# A minibinder against the strand face of ribosomal protein eS1

The binder covered a set of strands, and the loops and helices bordering them, on small ribosomal subunit protein eS1 from a Candidatus Diapherotrites archaeon. All structures and binding effects described here were computed, and none was measured.

Target sequence: MQMIDEPTNAKESKKEAAPRTRKRKGVDKWKTKKWFTILAPATFNNAIIAHTPGEEAEGLMGRTVHVSARDLTGNIKKNQLMLAFKVNNVQGLNAYTRFDSVEVQPSALRRLVRRRSTKVESVDDVMCKDGVRARVKSVALSANKISRPQQAAVRRILHAEAAEVAAGNDFESLLNHCATGEPIAKAIDKARKIAPMKRVDVLKVTRLSAV

Starting binder, 65 residues: SYELLFSYLKELPELEDEEELEEWLEENGFSEEQRRVLRRYYRNYLRTGFFNVSFRKFERVFRRQ

Modelled complex:
């Protein structure tokens, strides 16, 4: 069955004929590219979080992959939280990452704006126990409008809690607490002594240090 | 399966634009829910360079095809 002229094996059939040596758009590019697997850190059991085609491992270094906390851990209570993992080591076709940041999804942030309530935000540059500098953004959303003195008191509580939590944790531990629990639980309790609160939470934690 | 997902992901970077994507989706006969998932992979890849994997969503939509 050779076929002579039968191009039933299109890819192989006219293997080197002049008109057929012209590469098809896109196909030859991917025949020689490697496919890299991007893995979450060991604290997430090195779960696969992404794939990407590429020619060289160095193009992956420093890049960031975003994954929903729910998708990675199965915890449905964290479905609004996005985790970011930065590639810091590539071995063969596997790219390993470090936990780089957490952030509440933008759509969830838009729903925090409420008529008849007050939003109090705090942005804090803090130093974690392991020497990593971080920026913590947190919010308190009151049930009703609150006075400026009440807002100031709540903001001081948020500032103080951000510093305390950072001082007690390495950076990765801080991010893990955000991903799995309530890292500013004391601020929740203290803010409620000032006024009724609908939500007191960390919105974003990012690394400011290069390492 | 994971191999099935990967076989689809390998074809997406070869598509030049959204028009080719829609032709590819039509040629392969995907359901509307499957098309939405593949469009999301394609658009996310164009924006970020990554195919983010959600095994749970993929398995629900493409179950051992």
């Amino acid at each position: 069955m050779q076929m002579i002229d039968e191009p039933t094996n299109a890819k192989e059939s006219k293997k080197e004929a002049a008109p057929r040596t012209r590469k098809r758009k896109g196909v030859d590019k991917w025949k020689t590219k490697k496919w890299f697997t991007i893995l979450a850190p060991a604290t997430f059991n090195n779960a696969i979080i992404a794939h990407t085609p590429g020619e060289e491992a160095e193009g992956l270094m420093g890049r960031t992959v975003h994954v929903s906390a729910r998708d990675l851990t199965g915890n449905i209570k964290k479905n609004q939280l996005m985790l970011a993992f930065k590639v810091n080591n590539v071995q063969g076709l596997n790219a390993y990452t470090r936990f780089d940041s957490v952030e509440v999804q933008p759509s969830a942030l838009r729903r925090l704006v409420r008529r008849r309530s007050t939003k109090v935000e705090s942005v804090d540059d803090v130093m974690c126990k392991d020497g990593v500098r971080a920026r913590v953004k947190s919010v308190a959303l009151s049930a009703n409008k609150i006075s400026r003195p009440q807002q100031a008191a709540v903001r001081r509580i948020l500032h103080a809690e951000a510093a305390e939590v950072a001082a007690g944790n390495d950076f990765e531990s801080l991010l893990n607490h955000c991903a799995t629990g309530e890292p500013i639980a004391k601020a929740i309790d203290k803010a409620r002594k000032i006024a009724p609160m609908k939500r007191v939470d960390v919105l974003k934690v990012t690394r400011l240090s290069a390492v | 399966s994971y191999e099935l997902l990967f076989s689809y992901l390998k074809e997406l970077p070869e598509l030049e634009d959204e028009e080719e994507l829609e032709e590819w989706l039509e040629e392969n006969g995907f359901s509307e829910e499957q098309r939405r998932v593949l469009r999301r992979y394609y658009r996310n890849y164009l924006r970020t360079g990554f195919f983010n994997v959600s095994f749970r969503k993929f398995e629900r939509v493409f179950r051992r095809q």

At the outset, the binder's first helix lay against the target's Trp30, Trp35 and His51, while the loop after its third helix ran along the target strand carrying Ile49 to Thr52. Each round edited the incumbent, the best binder so far.

## The first helix and the strand-pairing loop

Round 1 combined Phe6→Leu, Tyr45→His and Ser54→Leu, which on this prediction would make binding much weaker. Phe6 had rested against the target's Trp35 and His51, Tyr45 against its Pro53, and Ser54 had grazed its Asp71. The variant could not be placed reliably. Shrinking two aromatic side chains may have cost packing, but the edits were not separated.

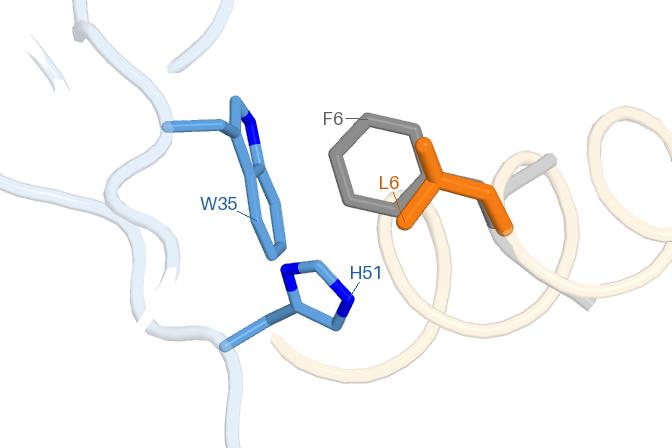
Phe6→Leu overlaid on the earlier pose, with the old side chain gray, the new one orange, and target Trp35 and His51 blue. Dashes in these pictures mark polar contacts in a single prediction; the text goes by what most predictions agree on, which may be fewer bonds.

With Tyr45→Arg, Phe50→Tyr and Phe51→Leu in round 2, predicted binding fell sharply. Again no trustworthy pose emerged. Phe50 had nestled among the target's Ile38, Ala50, Thr52, Arg63 and Val65, a largely nonpolar site that might resent a hydroxyl. Phe51 had leaned on target Trp35 and paired backbones with His51. Any of the edits could have been responsible.

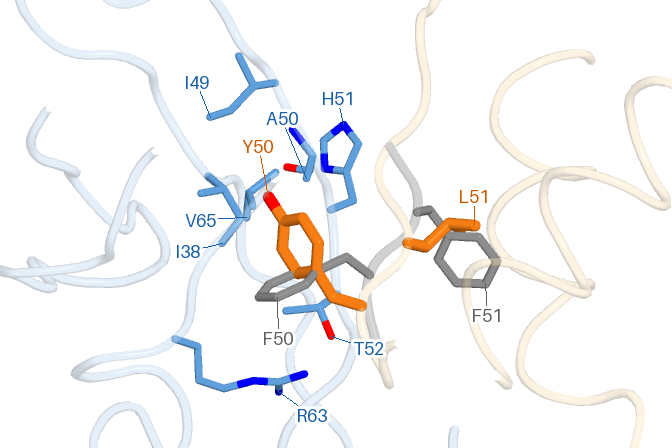
Phe50→Tyr and Phe51→Leu overlaid on the earlier pose, near target Ile38, His51, Arg63 and Val65.

Round 3's Pro13→Tyr was expected to strengthen the complex. The proline had touched the target's Trp30 and Trp35, with a backbone hydrogen bond to Trp30. Tyrosine gave up Trp30 and spanned target Trp35 and Pro53, both good partners for a flat ring. Elsewhere, binder Tyr2 reached target Ile48 and Leu9 reached His51, while binder Val53 stopped packing on Ile49 and Ala50. This became the incumbent.

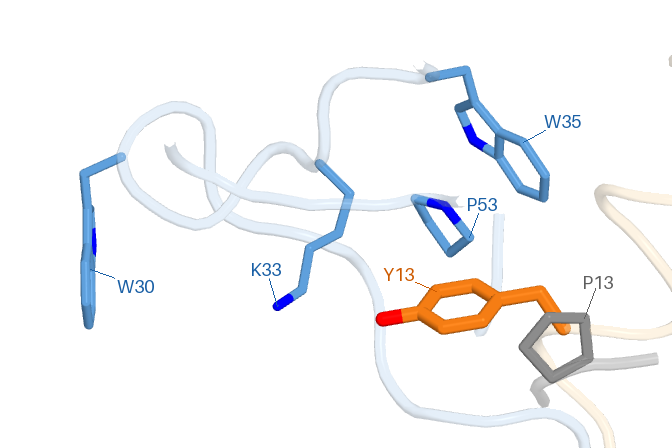
Pro13→Tyr with target Trp30, Trp35 and Pro53.

## The flanking loops and the Trp35 face

In round 4, Glu16→Asp with Val53→Pro would, by the prediction, leave binding about the same. Position 16 had no persistent partner either way. Proline, lacking an amide hydrogen, lost valine's backbone bond to target Ile49 and its contact with His51. New contacts from binder Glu20 and Glu27 to target Arg22 may have compensated. The incumbent stayed.

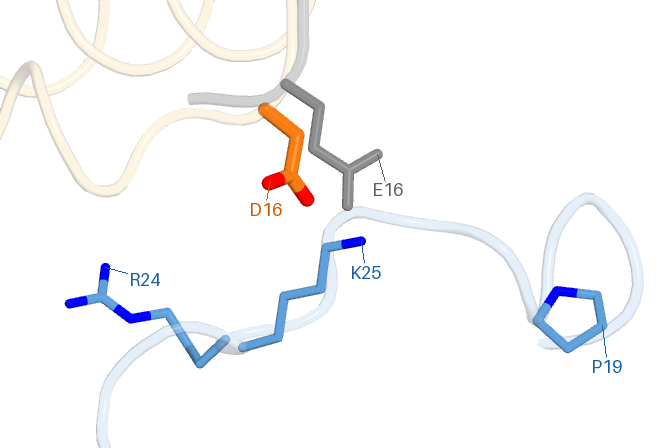
Glu16→Asp near target Pro19, Arg24 and Lys25.

With Glu16→Asp alone in round 5, computed binding stayed put. The aspartate formed salt bridges to the target's Lys15 and Arg22, which the glutamate had not. Such exposed pairs compete with water, perhaps explaining why they earned the edit no place.

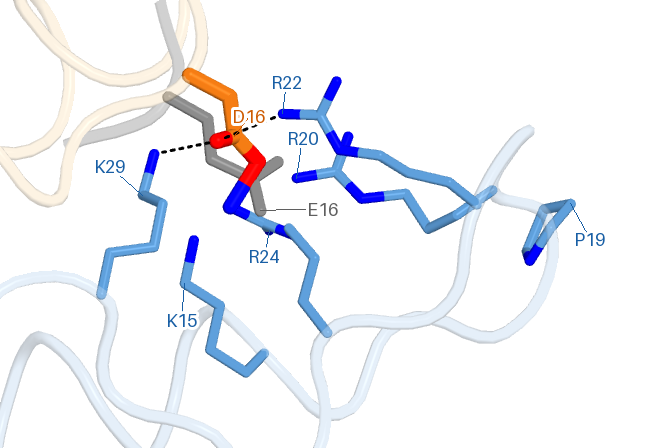
Glu16→Asp with target Lys15, Arg22 and Arg24.

Round 6 brought Phe6→Tyr, Lys10→Gly and Glu19→Asp, together expected to weaken the complex greatly. The ring at position 6 kept target His51 but traded Trp35 for Trp30. Glycine scarcely reached Trp35, where lysine had packed, and binder Tyr2 lost its hold on His51. Position 19 had no lasting contact. Uncovering Trp35 and putting flexible glycine in a helix were both plausible costs.

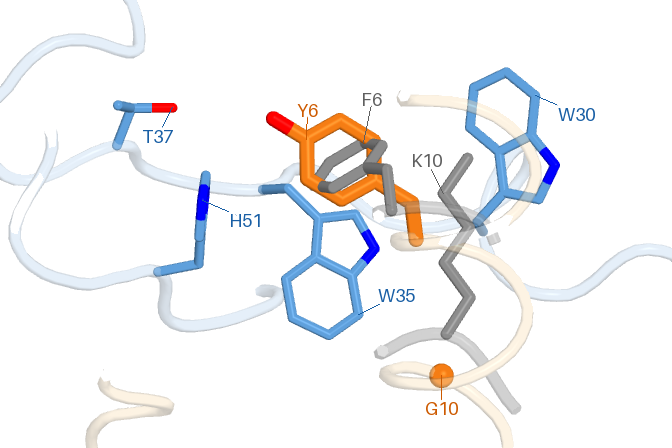
Phe6→Tyr and Lys10→Gly with target Trp30, Trp35 and His51.

Round 7's Lys10→Leu, Trp24→Leu and Val53→Gln would make modelled binding far weaker. Leu10 met target Trp30 instead of Trp35, and Gln53 only brushed Ile49, without the backbone bond. The binder shifted: its Asn52 gained target Ala50, but Tyr2 left His51 and Phe6 left Trp35. Binder Trp24 had no steady partner on the target, though it may have supported the fold.

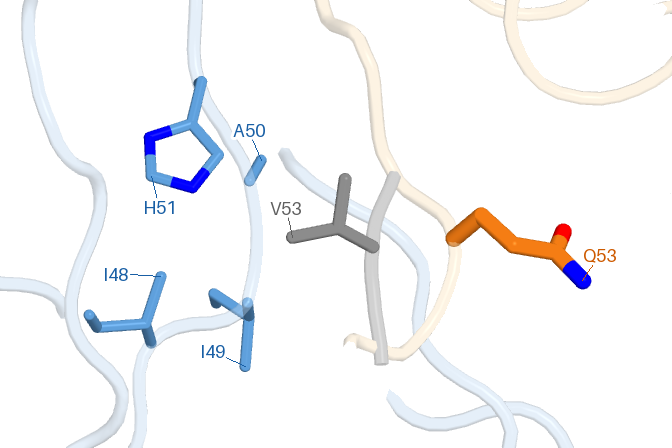
Val53→Gln beside target Ile49, Ala50 and His51.

With Glu14→Leu in round 8, predicted binding hardly moved. A salt bridge and packing against target Arg24 gave way to a glancing touch on Trp30, suggesting that this charge pair contributed little. The edit was not kept.

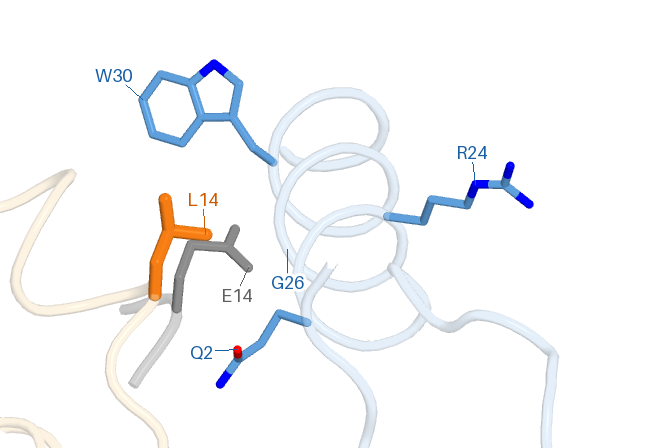
Glu14→Leu with target Arg24 and Trp30.

## Around Trp35, His51 and Pro53 of the target

Round 9 paired Leu9→Phe with Lys57→Arg and was expected to strengthen the complex. Phenylalanine kept leucine's partners, target Trp35 and His51, but offered them a broader aromatic face. Binder Val53 moved from His51 back onto Ile49 and Ala50. Neither residue at 57 engaged the target consistently, so Phe9 seemed the likelier contributor, though it was never tested alone. Both edits were carried forward.

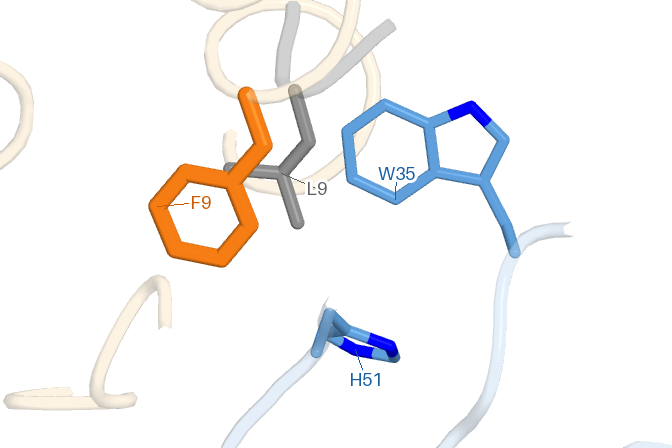
Leu9→Phe with target Trp35 and His51.

On the prediction for round 10, Tyr13→Met would make binding weaker. Methionine retained target Trp35 and Pro53 and even added Trp30, so the list of partners did not explain the decline. A rigid ring may simply have fitted better than a flexible chain.

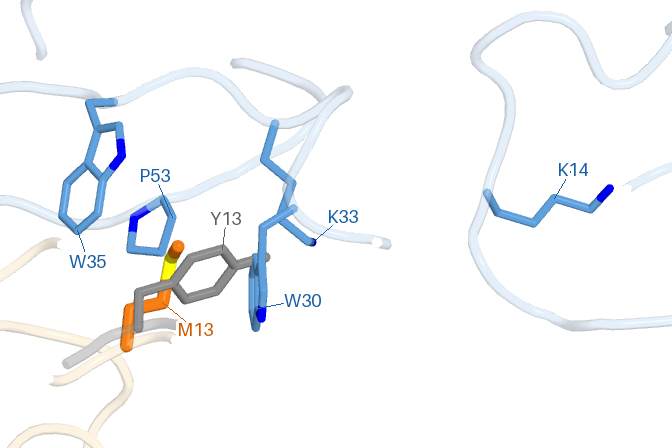
Tyr13→Met with target Trp30, Trp35 and Pro53.

Round 11 tried Tyr13→Trp, Glu16→Met and Arg56→Gln, and computed binding dropped steeply. No dependable pose was found. Tryptophan may have been too bulky for tyrosine's place against target Trp35 and Pro53, but the variant also removed Arg56, which had hydrogen-bonded to the backbone of target Arg70 and Asp71. Glu16 had had no regular partner to lose.

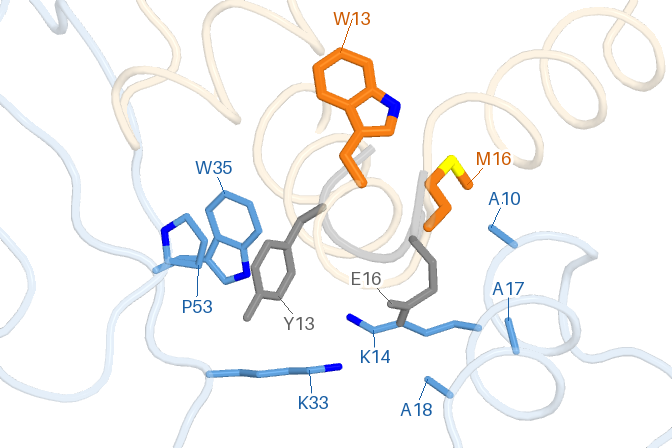
Tyr13→Trp and Glu16→Met overlaid on the earlier pose, near target Lys14, Trp35 and Pro53.

Phe51→Asn, alone in round 12, was expected to weaken the complex severely. The phenylalanine had covered target Trp35 and Pro53 while its backbone bonded to His51, and without it the binder's placement became uncertain. Asparagine could in principle make the same backbone bond, so the missing nonpolar ring was the probable cause.

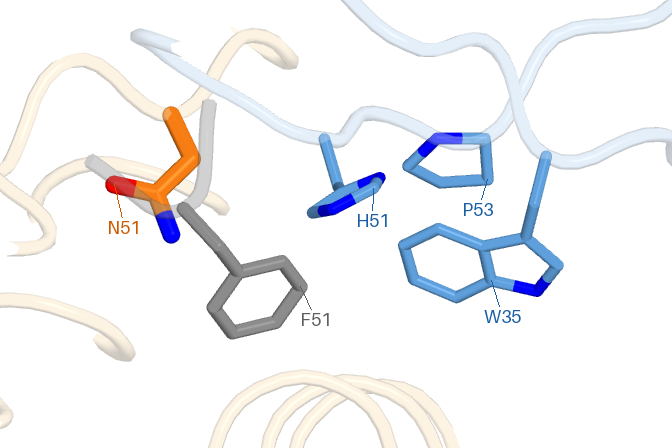
Phe51→Asn with target Trp35, His51 and Pro53.

## The rim of the interface

In round 13, Phe6→His, Glu20→Leu and Arg56→Thr would make predicted binding weaker. His6 kept target Trp35 but lost His51, and Thr56 dropped the bonds to the Arg70 and Asp71 backbone. In the shifted pose, Leu20 found target Arg22 and Lys23, and binder Glu11 and Glu19 paired with Arg24 and Arg22, respectively. These peripheral gains apparently failed to cover the losses.

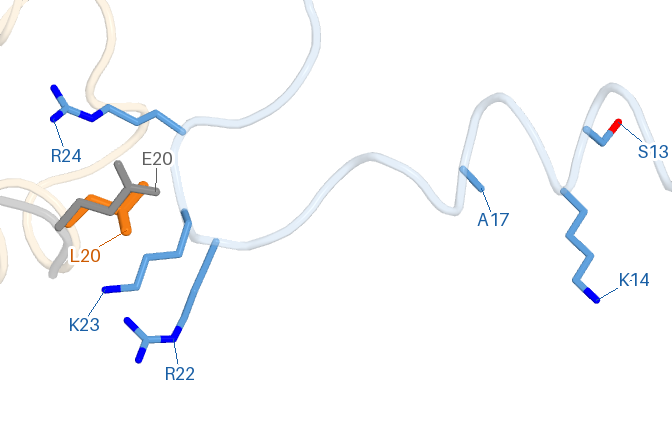
Glu20→Leu near target Arg22, Lys23 and Arg24.

With Leu46→Arg, Asn52→Val and Val53→Pro in round 14, modelled binding went up. Val52 gave up asparagine's hydrogen bond to the backbone of target His66, only skimming that residue, Ile49, Ala50 and Val65. The new proline lost the backbone bond to target Ile49 but still packed against it. The pose shifted, and binder Ser54 gained a hydrogen bond to target Asp71. Position 46 remained without a steady contact.

A stiffer loop may have helped, but the same proline had brought no gain in round 4, and no edit could be credited alone. All three entered the incumbent.

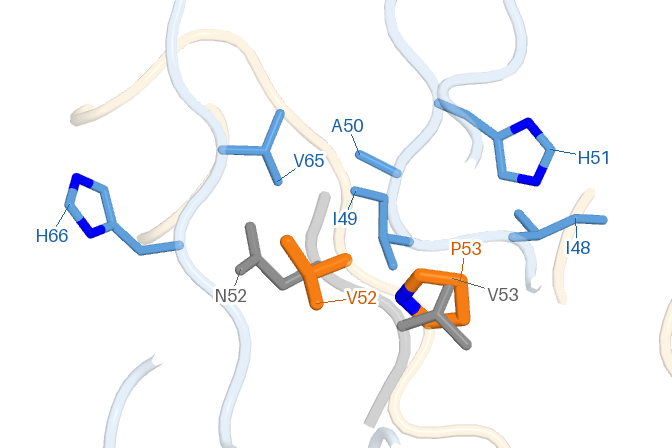
Asn52→Val and Val53→Pro with target Ile49, Ala50, Val65 and His66.

Round 15 returned to Glu16→Asp, which was expected to leave the complex about as stable. The pose moved, and a faint contact with target Arg24 became an equally faint one with Lys25. The incumbent was retained.

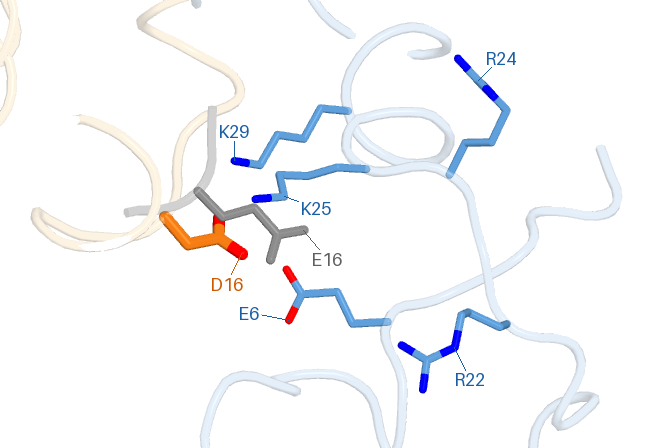
Glu16→Asp near target Arg24 and Lys25.

On the prediction for round 16, Thr48→Gly would make binding weaker. The backbone hydrogen bond to target Arg63 survived, although the pose shifted. The contacts offered no clear cause, but glycine may have loosened the end of the third helix, just before the strand-pairing loop.

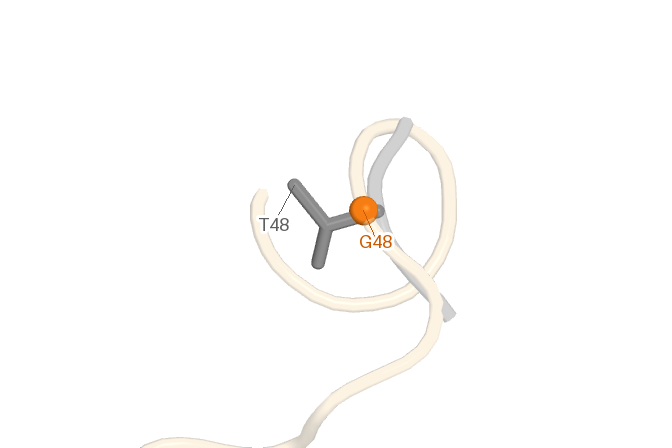
Thr48→Gly, with no target residue near enough to be drawn.

## The interface as a whole

The best design came from round 14 and carried Leu9→Phe, Pro13→Tyr, Leu46→Arg, Asn52→Val, Val53→Pro and Lys57→Arg. It had a confidently modelled interface and was predicted to bind far better than the starting binder.

Final sequence: SYELLFSYFKELYELEDEEELEEWLEENGFSEEQRRVLRRYYRNYRRTGFFVPSFRRFERVFRRQ

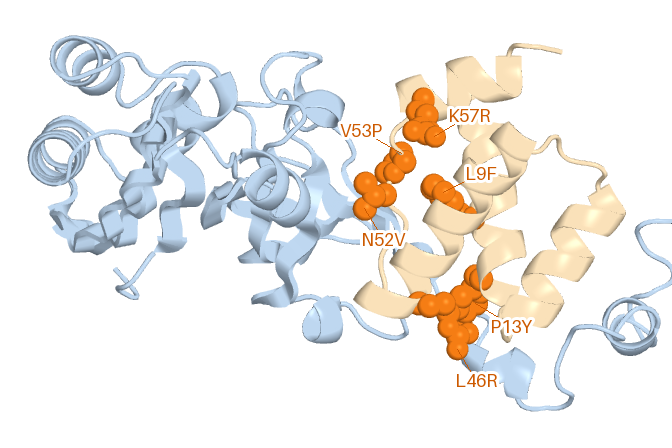
The final complex, with the target pale blue, the binder pale orange and side chains changed from the start as orange spheres.

The predictions favored aromatic cover over the target's Trp35, His51 and Pro53. The clearest cases were binder Phe51 and Tyr13, where asparagine and methionine, respectively, did worse on their own. Combined edits gave less direct support to Phe6, Phe9, Lys10 and Tyr45, and to Phe50 in its site by target Ile38 and Val65. Binder Tyr2, never edited, held target Ile48 and His51.

Along the strand, the favored designs kept backbone bonds from binder Gly49 and Phe51 to target Thr52 and His51, whereas the bond to Ile49 proved dispensable. Valine and proline were accommodated at binder positions 52 and 53, with Ser54 reaching target Asp71. The predictions argued against glycine at binder position 48, against stripping rings from the central patch, and against relying on salt bridges to the target's basic stretch around Arg22 and Arg24, which came and went with little apparent benefit.